# Mutating a nanobody against a transcriptional regulator

The target is a transcriptional regulator, or possibly one domain of it.

Target sequence: MSDVVKVVIGDRLGKGQAVARGVEAAGGVAILIPGMAADLRVGDVMHSEQADLGIAFCGSGGAGALMAANKYGYKVEHHLRSVEAGVTALRNGARVLGFGFLDTEELGRRLVEEYRRLKAEGKT

Starting nanobody sequence: QVQLVESGGGLVQAGGSLRLSCAASGLIFSIYNMGWFRQAPGKEREFVAAITVSGGTNYADSVKGRFTISRDNSKNTQYLQMNSLKPEDTAVYYCAATRYYSLSDESSYAYWGQGTQVTVSS

Folding the sequences together gives this model.
């Protein structure tokens, strides 16, 4: 069983590059999905790669996150607008997170750090 | 400054085996998905196999069951074990690297090796 946090990122129109760097800086593995429909594929790739987290970016804050819930039963939160909201969503059990435009290294780092903490506490 | 260097090509009889290696330098190997492509004379370059950062594999239909891709992050090297070789496998084989989960799409690969010739005689 791998200790490494695997994060799937929909890289629609280049949104996701900074988050990926943040994930990697925190010692996680970033799986970048390219293309206009990248956000819609997040759930499928999480399932096939057995990833821990999914991050979707779009103008509505992550319609792709809702697709993941419908298909695979992932707990999702969308319309997230801050790093703190993302961290809170993880604490509430969400594993697929939809953001509008918060493609930052801080987001990637903080989500991996928080997921790791939750895993150590047995809450994943 | 990124270099991908293939080795292990050569001449082999139909039904034989070869193992290709691709040594990488100038990049953080562990964060790249790695692929193999091939180009036969007079044909367009085509996808052969890929291995992701998490170890997942993908193969062209024409090589499934005969070829096995692997990677060793400690050696910055990926491998292609080619078994049950056929004359139609004759081609130049290219190592390639991408940050994207778009493994069969040649255009997603940012770095390429110079290629190694594989010739399968009947």
């Amino acid at each position: 069983m791998s200790d490494v946090v695997k994060v799937v990122i929909g890289d629609r129109l280049g949104k996701g590059q900074a988050v990926a760097r943040g994930v990697e800086a925190a010692g996680g593995v970033a799986i970048l999905i390219p293309g206009m429909a990248a956000d819609l594929r997040v759930g499928d790739v999480m399932h096939s790669e057995q990833a821990d987290l999914g991050i979707a970016f779009c103008g509505s804050g992550g319609a792709g996150a809702l697709m993941a819930a419908n298909k695979y039963g992932y707990k999702v939160e969308h319309h997230l607008r801050s790093v703190e909201a993302g961290v809170t969503a993880l604490r509430n059990g969400a594993r697929v997170l939809g953001f509008g435009f918060l493609d930052t290294e801080e987001l990637g780092r903080r989500l991996v750090e928080e997921y790791r903490r939750l895993k150590a506490e047995g809450k994943t | 400054q990124v270099q991908l260097v293939e080795s292990g090509g050569g001449l082999v009889q139909a039904g034989g085996s070869l193992r290709l290696s691709c040594a990488a330098s100038g990049l953080i190997f562990s964060i790249y998905n790695m692929g193999w492509f091939r180009q036969a004379p007079g044909k367009e370059r085509e996808f052969v196999a890929a291995i992701t950062v998490s170890g997942g594999t993908n193969y062209a239909d024409s090589v499934k069951g005969r070829f096995t891709i692997s990677r060793d992050n400690s050696k910055n090297t990926q491998y292609l074990q080619m078994n049950s070789l056929k004359p139609e496998d004759t081609a130049v084989y290219y190592c390639a690297a991408t940050r994207y989960y778009s493994l069969s799409d040649e255009s997603s690969y940012a770095y390429w090796g110079q290629g190694t010739q594989v010739t399968v005689s009947s």

Numbering runs sequentially along each chain and follows no antibody scheme. Every structure and every change in binding described here is a computed prediction, with no measurement behind it.

The site on the target includes a hydrophobic strand, V29 to I33, followed by loop residue P34. Around it lie polar side chains: K6 on a strand, D11 in a loop, and Q17, E24, R41, S48 and E49 on helices, which also supply the nonpolar V45.

In the starting binder's CDR3, R99 forms a salt bridge with target E24, Y100 hydrogen-bonds to target D11 and Q17, and Y101 pairs its backbone with that of target L32. CDR1 contributes I31, and CDR2 contributes V53 and S54. Each variant is made from the incumbent, the best design so far, and compared with it.

## T98->S + R99->H + D105->S

For this binder, the combination is predicted to hinder binding severely. Of the original residues, only R99 holds the target steadily, bridging to its E24 and leaning on its L32. The variant cannot be placed reliably, so its contacts are unknown and no single mutation can be blamed. The starting design remains the incumbent.

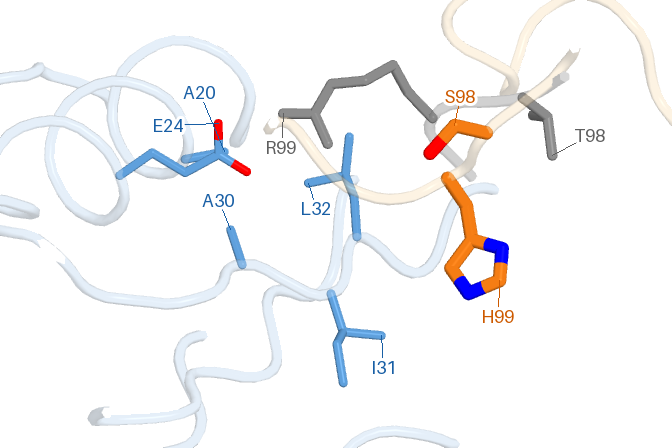
R99->H and T98->S near target E24 and L32, with old side chains gray, new ones orange and target residues blue. Throughout, dashed lines are the polar contacts of just the one model drawn; only those that persist from model to model count as bonds in the text.

## R99->K

With R99->K in place, predicted engagement of the target is far worse than the incumbent's. Lysine keeps the positive charge that suits target E24, yet no dependable binding arrangement emerges. Arginine's reach or its broad guanidinium group may matter in this particular background. The mutation is dropped.

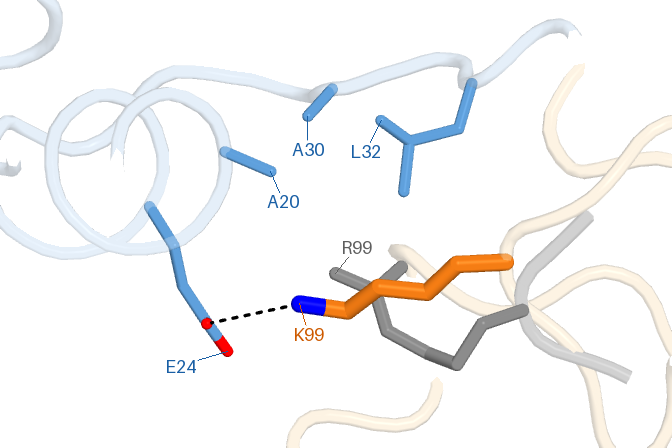
R99->K beside target A20, E24, A30 and L32.

## V53->L

The binder bearing V53->L is expected to stick far worse than the incumbent. Valine rests against target V29, whereas the leucine variant has no trustworthy placement. The contacts do not explain why one extra carbon costs so much here, and the starting design stays.

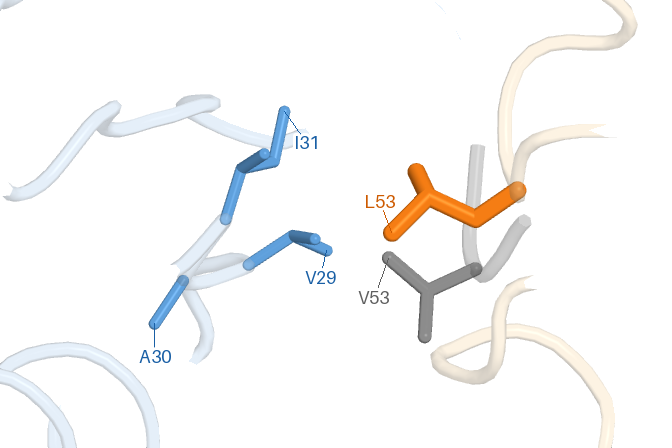
V53->L beside target V29, A30 and I31.

## I31->T + G56->N + S102->A

Together, these mutations help predicted binding. In CDR2, G56 has no steady contact, while N56 hydrogen-bonds to target E49 and the backbone of target S48. T31 gives up isoleucine's contact with target E24 and only grazes target V29. A102 lies against target P34, as serine does.

Elsewhere, binder V53 meets target I31, binder S54 settles against target E49, and binder R99 pairs its backbone with target L32. The gain may reflect this broader fit and cannot be assigned to one mutation. All three are carried forward.

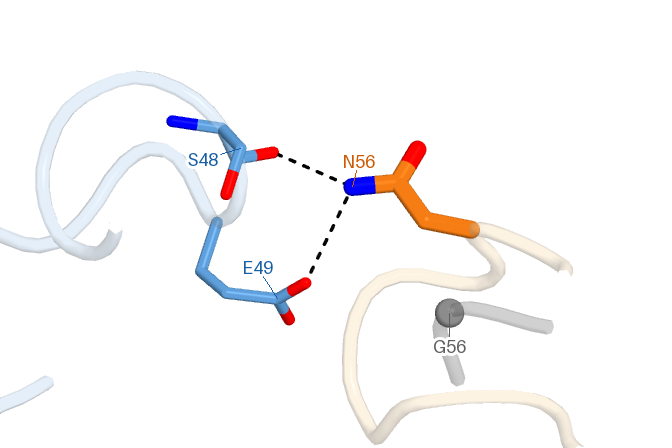
G56->N beside target S48 and E49.

## N56->R

With N56->R in place, the modelled binder engages the target far worse than the incumbent. Arginine lies against target S48 without asparagine's hydrogen bonds, and binder Y101 loses a hydrogen bond to that same serine. No salt bridge to target E49 appears, so a nearby opposite charge is no guarantee of pairing. The long, charged side chain may disturb its neighbours. N56 stays.

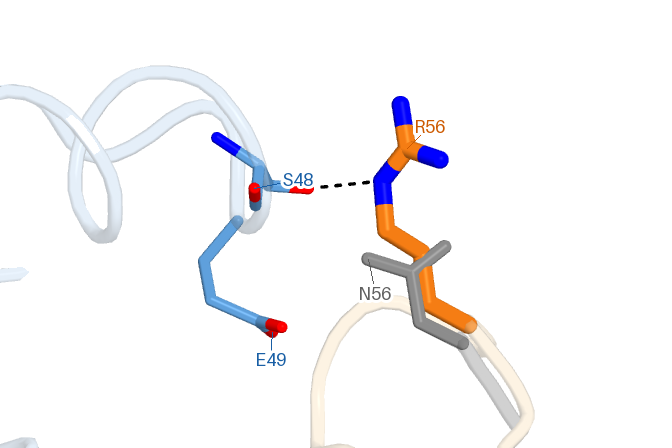
N56->R beside target S48 and E49.

## T52->H + V53->R + R99->N

The binder bearing this set is predicted to hold the target far less well than the incumbent. The replaced residues all make contacts: T52 hydrogen-bonds to target E49, V53 touches target I31, and R99 holds target E24 and the L32 backbone. Without a reliable pose for the variant, the cause is unresolved. None of the mutations is kept.

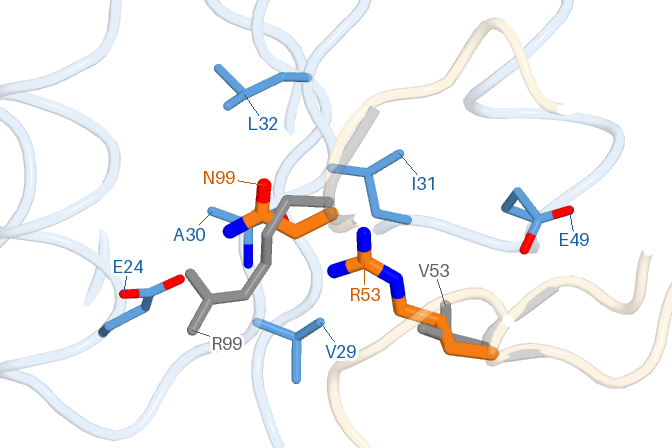
R99->N and V53->R, laid onto the earlier design's pose, near target E24, I31, L32 and E49.

## N33->M

For this binder, N33->M greatly helps predicted binding. Asparagine at this CDR1 position has no lasting contact, while methionine reaches target I31, which binder V53 stops touching. A flexible, nonpolar side chain plausibly covers the hydrophobic strand better than an amide that prefers water. Because the mutation comes alone, the credit is its own, and the variant becomes the incumbent.

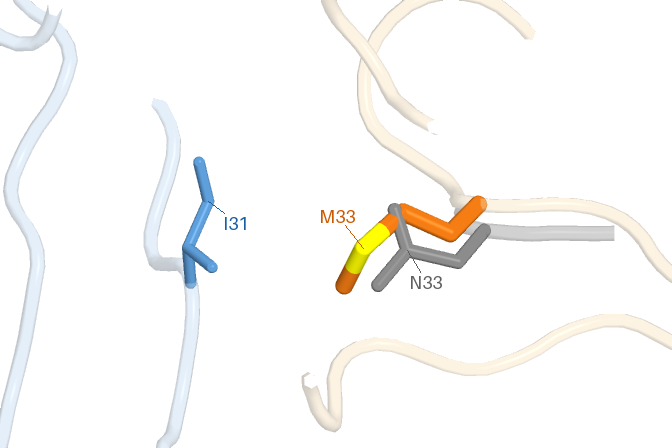
N33->M beside target I31.

## R99->Q + A102->S

With this pair in place, the target is predicted to be engaged about as well as by the incumbent. Q99 replaces the salt bridge to target E24 with a hydrogen bond and keeps the backbone pairing with target L32. S102 still meets target P34, though binder M33 loses contact with target I31. A charge at binder position 99 appears dispensable in this background. The incumbent is retained.

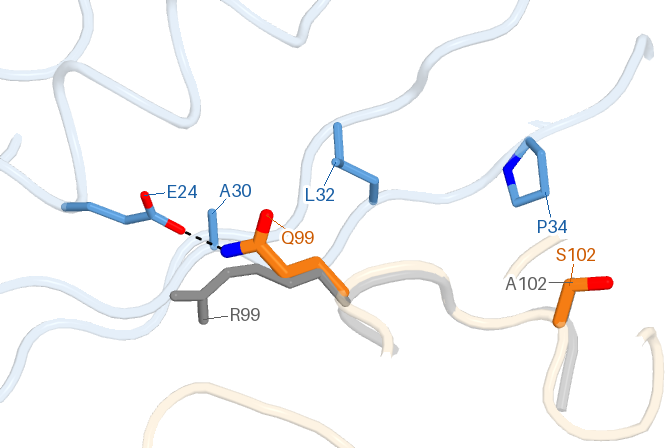
R99->Q and A102->S near target E24, L32 and P34.

## R99->H

The binder bearing R99->H is expected to stick about as well as the incumbent. Like glutamine, histidine trades the salt bridge for a hydrogen bond to target E24 and preserves the backbone link to target L32. This mutation belongs to the poorly performing first variant, but both its companions and its background differ there. R99 stays.

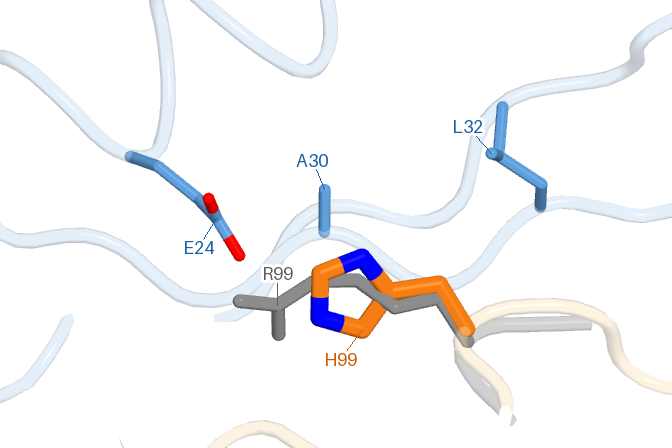
R99->H beside target E24, A30 and L32.

## V53->L + R99->K

For this binder, the pair improves computed binding. Where valine touches target V29, L53 lies against target I31 and hydrogen-bonds through its own backbone to target E49. K99 keeps the salt bridge to target E24 and the backbone pairing with target L32. Binder S54 gains a hydrogen bond to the backbone of target S48.

Each mutation alone is strongly unfavorable in the starting design. Perhaps the mutations adopted since then steady the loops enough to accommodate them, or perhaps the two help each other. Both enter the incumbent.

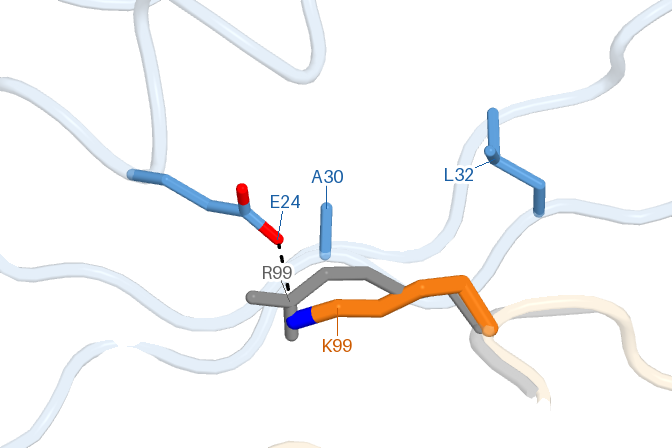
R99->K beside target E24, A30 and L32.

## M33->V + N56->F + Y101->F

With these mutations in place, predicted engagement falls far below the incumbent's. The shorter V33 loses target I31, and F56 merely brushes target E49, without asparagine's hydrogen bonds. F101 keeps tyrosine's packing and backbone bonds but lacks the hydroxyl that bonds to target E49.

Binder L53 also loses its bond to that glutamate, while binder Y100 gains contact with target I33. Poorer strand coverage and a thinner polar network could both contribute. The variant is set aside.

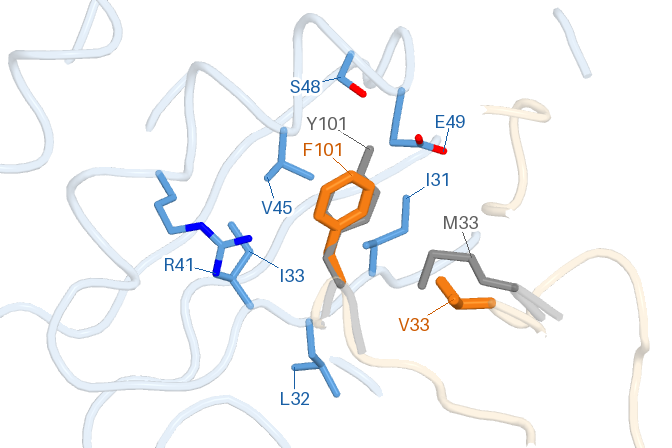
Y101->F and M33->V near target I31, L32, V45 and E49.

## T52->H + L53->V + Y100->L

The binder bearing these mutations is predicted to stick far worse than the incumbent. H52 keeps threonine's contacts with target E49, and V53 touches target V29 and I31 but loses the backbone bond to target E49. L100 retains only target L32, giving up tyrosine's hydrogen bonds to target D11 and Q17 and its contact with target P34.

Binder S54 and N56 also lose hydrogen bonds, and binder A102 leaves target P34. Removing the tyrosine is a likely contributor, though it is not tested alone. The incumbent stands.

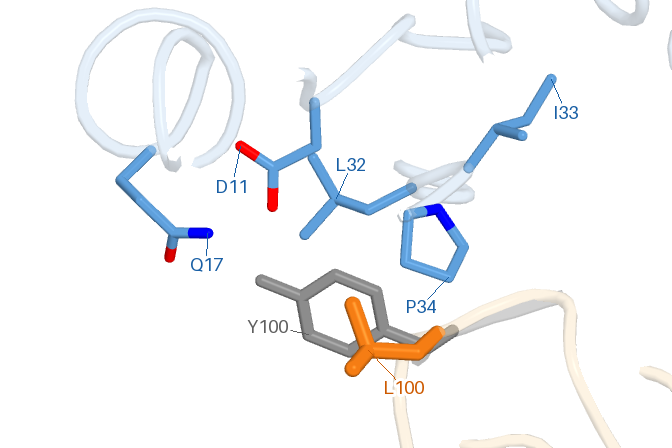
Y100->L near target D11, Q17, L32 and P34.

## S54->K + Y101->T

For this binder, the pair hinders predicted binding. K54 lies along target E49 and Q50 and keeps its backbone bond to E49, but loses serine's side-chain hydrogen bonds to target S48 and E49. T101 retains the backbone pairing with target L32, touches target I33 and V45, and hydrogen-bonds to target R41. It seems too short to reach target I31 and E49 as tyrosine does. Either loss could matter, and neither mutation is kept.

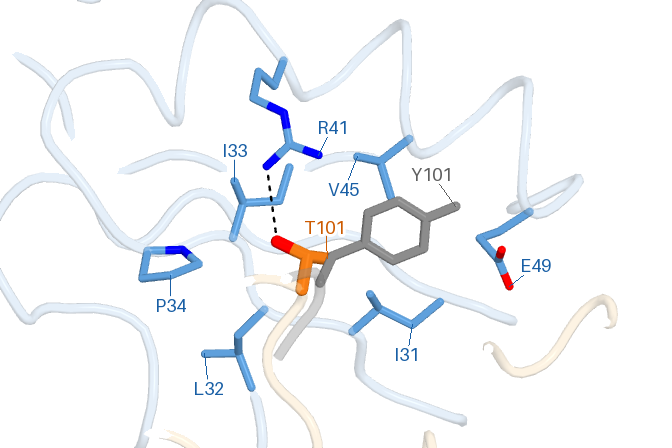
Y101->T near target I31, L32, I33, R41, V45 and E49.

## T31->I + L53->F + S54->R

With this set in place, modelled engagement is far worse than the incumbent's. Binder position 31 touches target V29 either way. F53 covers target V29 and I31 but loses the backbone bond to target E49. R54 exchanges serine's side-chain bonds to target S48 and E49 for a bond to target Q50. Added bulk may unsettle CDR2, although the mutations are not separated. The incumbent is unchanged.

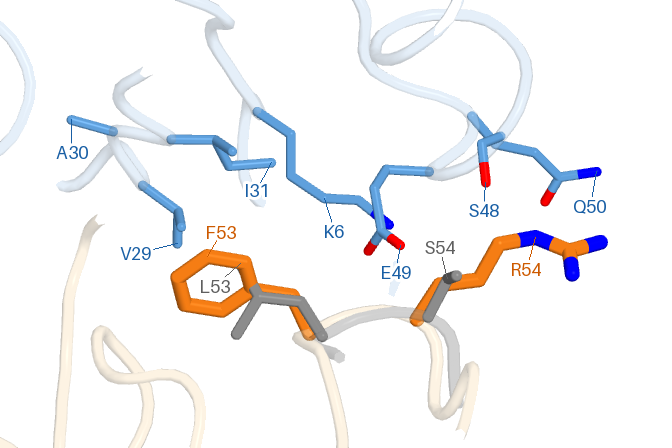
L53->F and S54->R near target V29, I31, S48, E49 and Q50.

## N56->L

The binder bearing N56->L is expected to hold the target about as well as the incumbent. Leucine rests on target S48 and forfeits asparagine's hydrogen bonds to target S48 and E49. Those bonds therefore look replaceable here, which suggests that arginine's earlier penalty involves its length, its charge or the different background. N56 is retained.

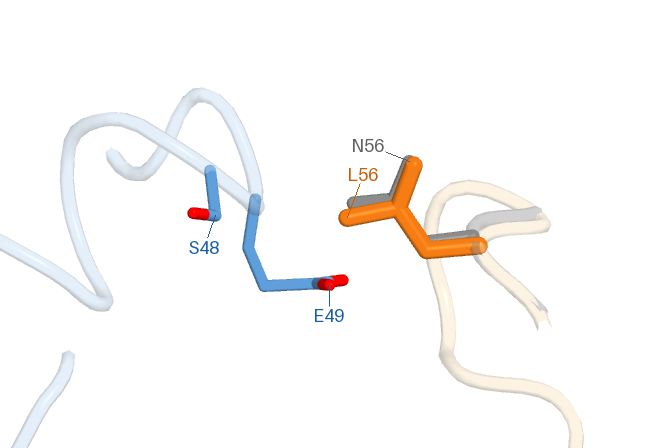
N56->L beside target S48 and E49.

## The final design

The best design overall carries I31->T + N33->M + V53->L + G56->N + R99->K + S102->A. It is predicted to bind far better than the starting nanobody, and its interface is modelled with confidence.

Final sequence: QVQLVESGGGLVQAGGSLRLSCAASGLIFSTYMMGWFRQAPGKEREFVAAITLSGNTNYADSVKGRFTISRDNSKNTQYLQMNSLKPEDTAVYYCAATKYYALSDESSYAYWGQGTQVTVSS

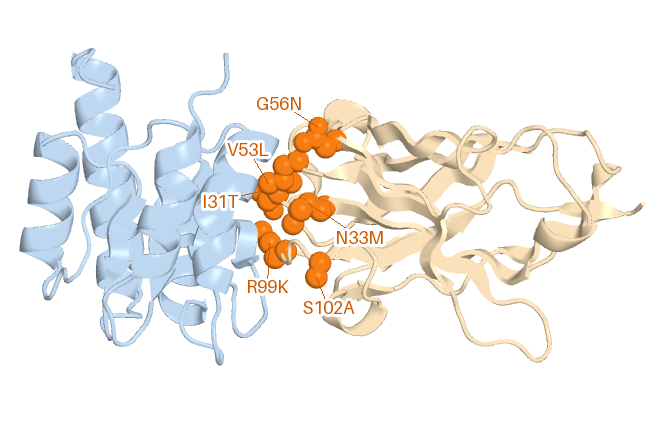
The whole final complex, with the target pale blue, the binder pale orange and side chains that differ from the start as orange spheres.

## What this target wants from a binder

The predictions favor nonpolar cover for target I31. Methionine at binder position 33 has the clearest support, and leucine at 53 joins it in the final background.

In CDR3, they favor backbone pairing of positions 99 and 101 with target L32. Y100 reaches target D11 and Q17, and Y101 spans target I31, V45 and E49. Both tyrosines look worth keeping, although each is replaced only alongside other mutations. Position 99 suits a hydrogen-bond donor for target E24, which need not be charged in the improved background. A small residue at 102 meets target P34.

In CDR2, the predictions favor small polar residues, T52 and S54, around target S48 and E49, with asparagine or leucine at 56. They argue against arginine at 56 and, less directly, against long basic residues at 53 or 54 and phenylalanine at 53 or 56. Even conservative swaps at binder positions 53 and 99 depend on the surrounding sequence, so they are best judged in the design that will carry them.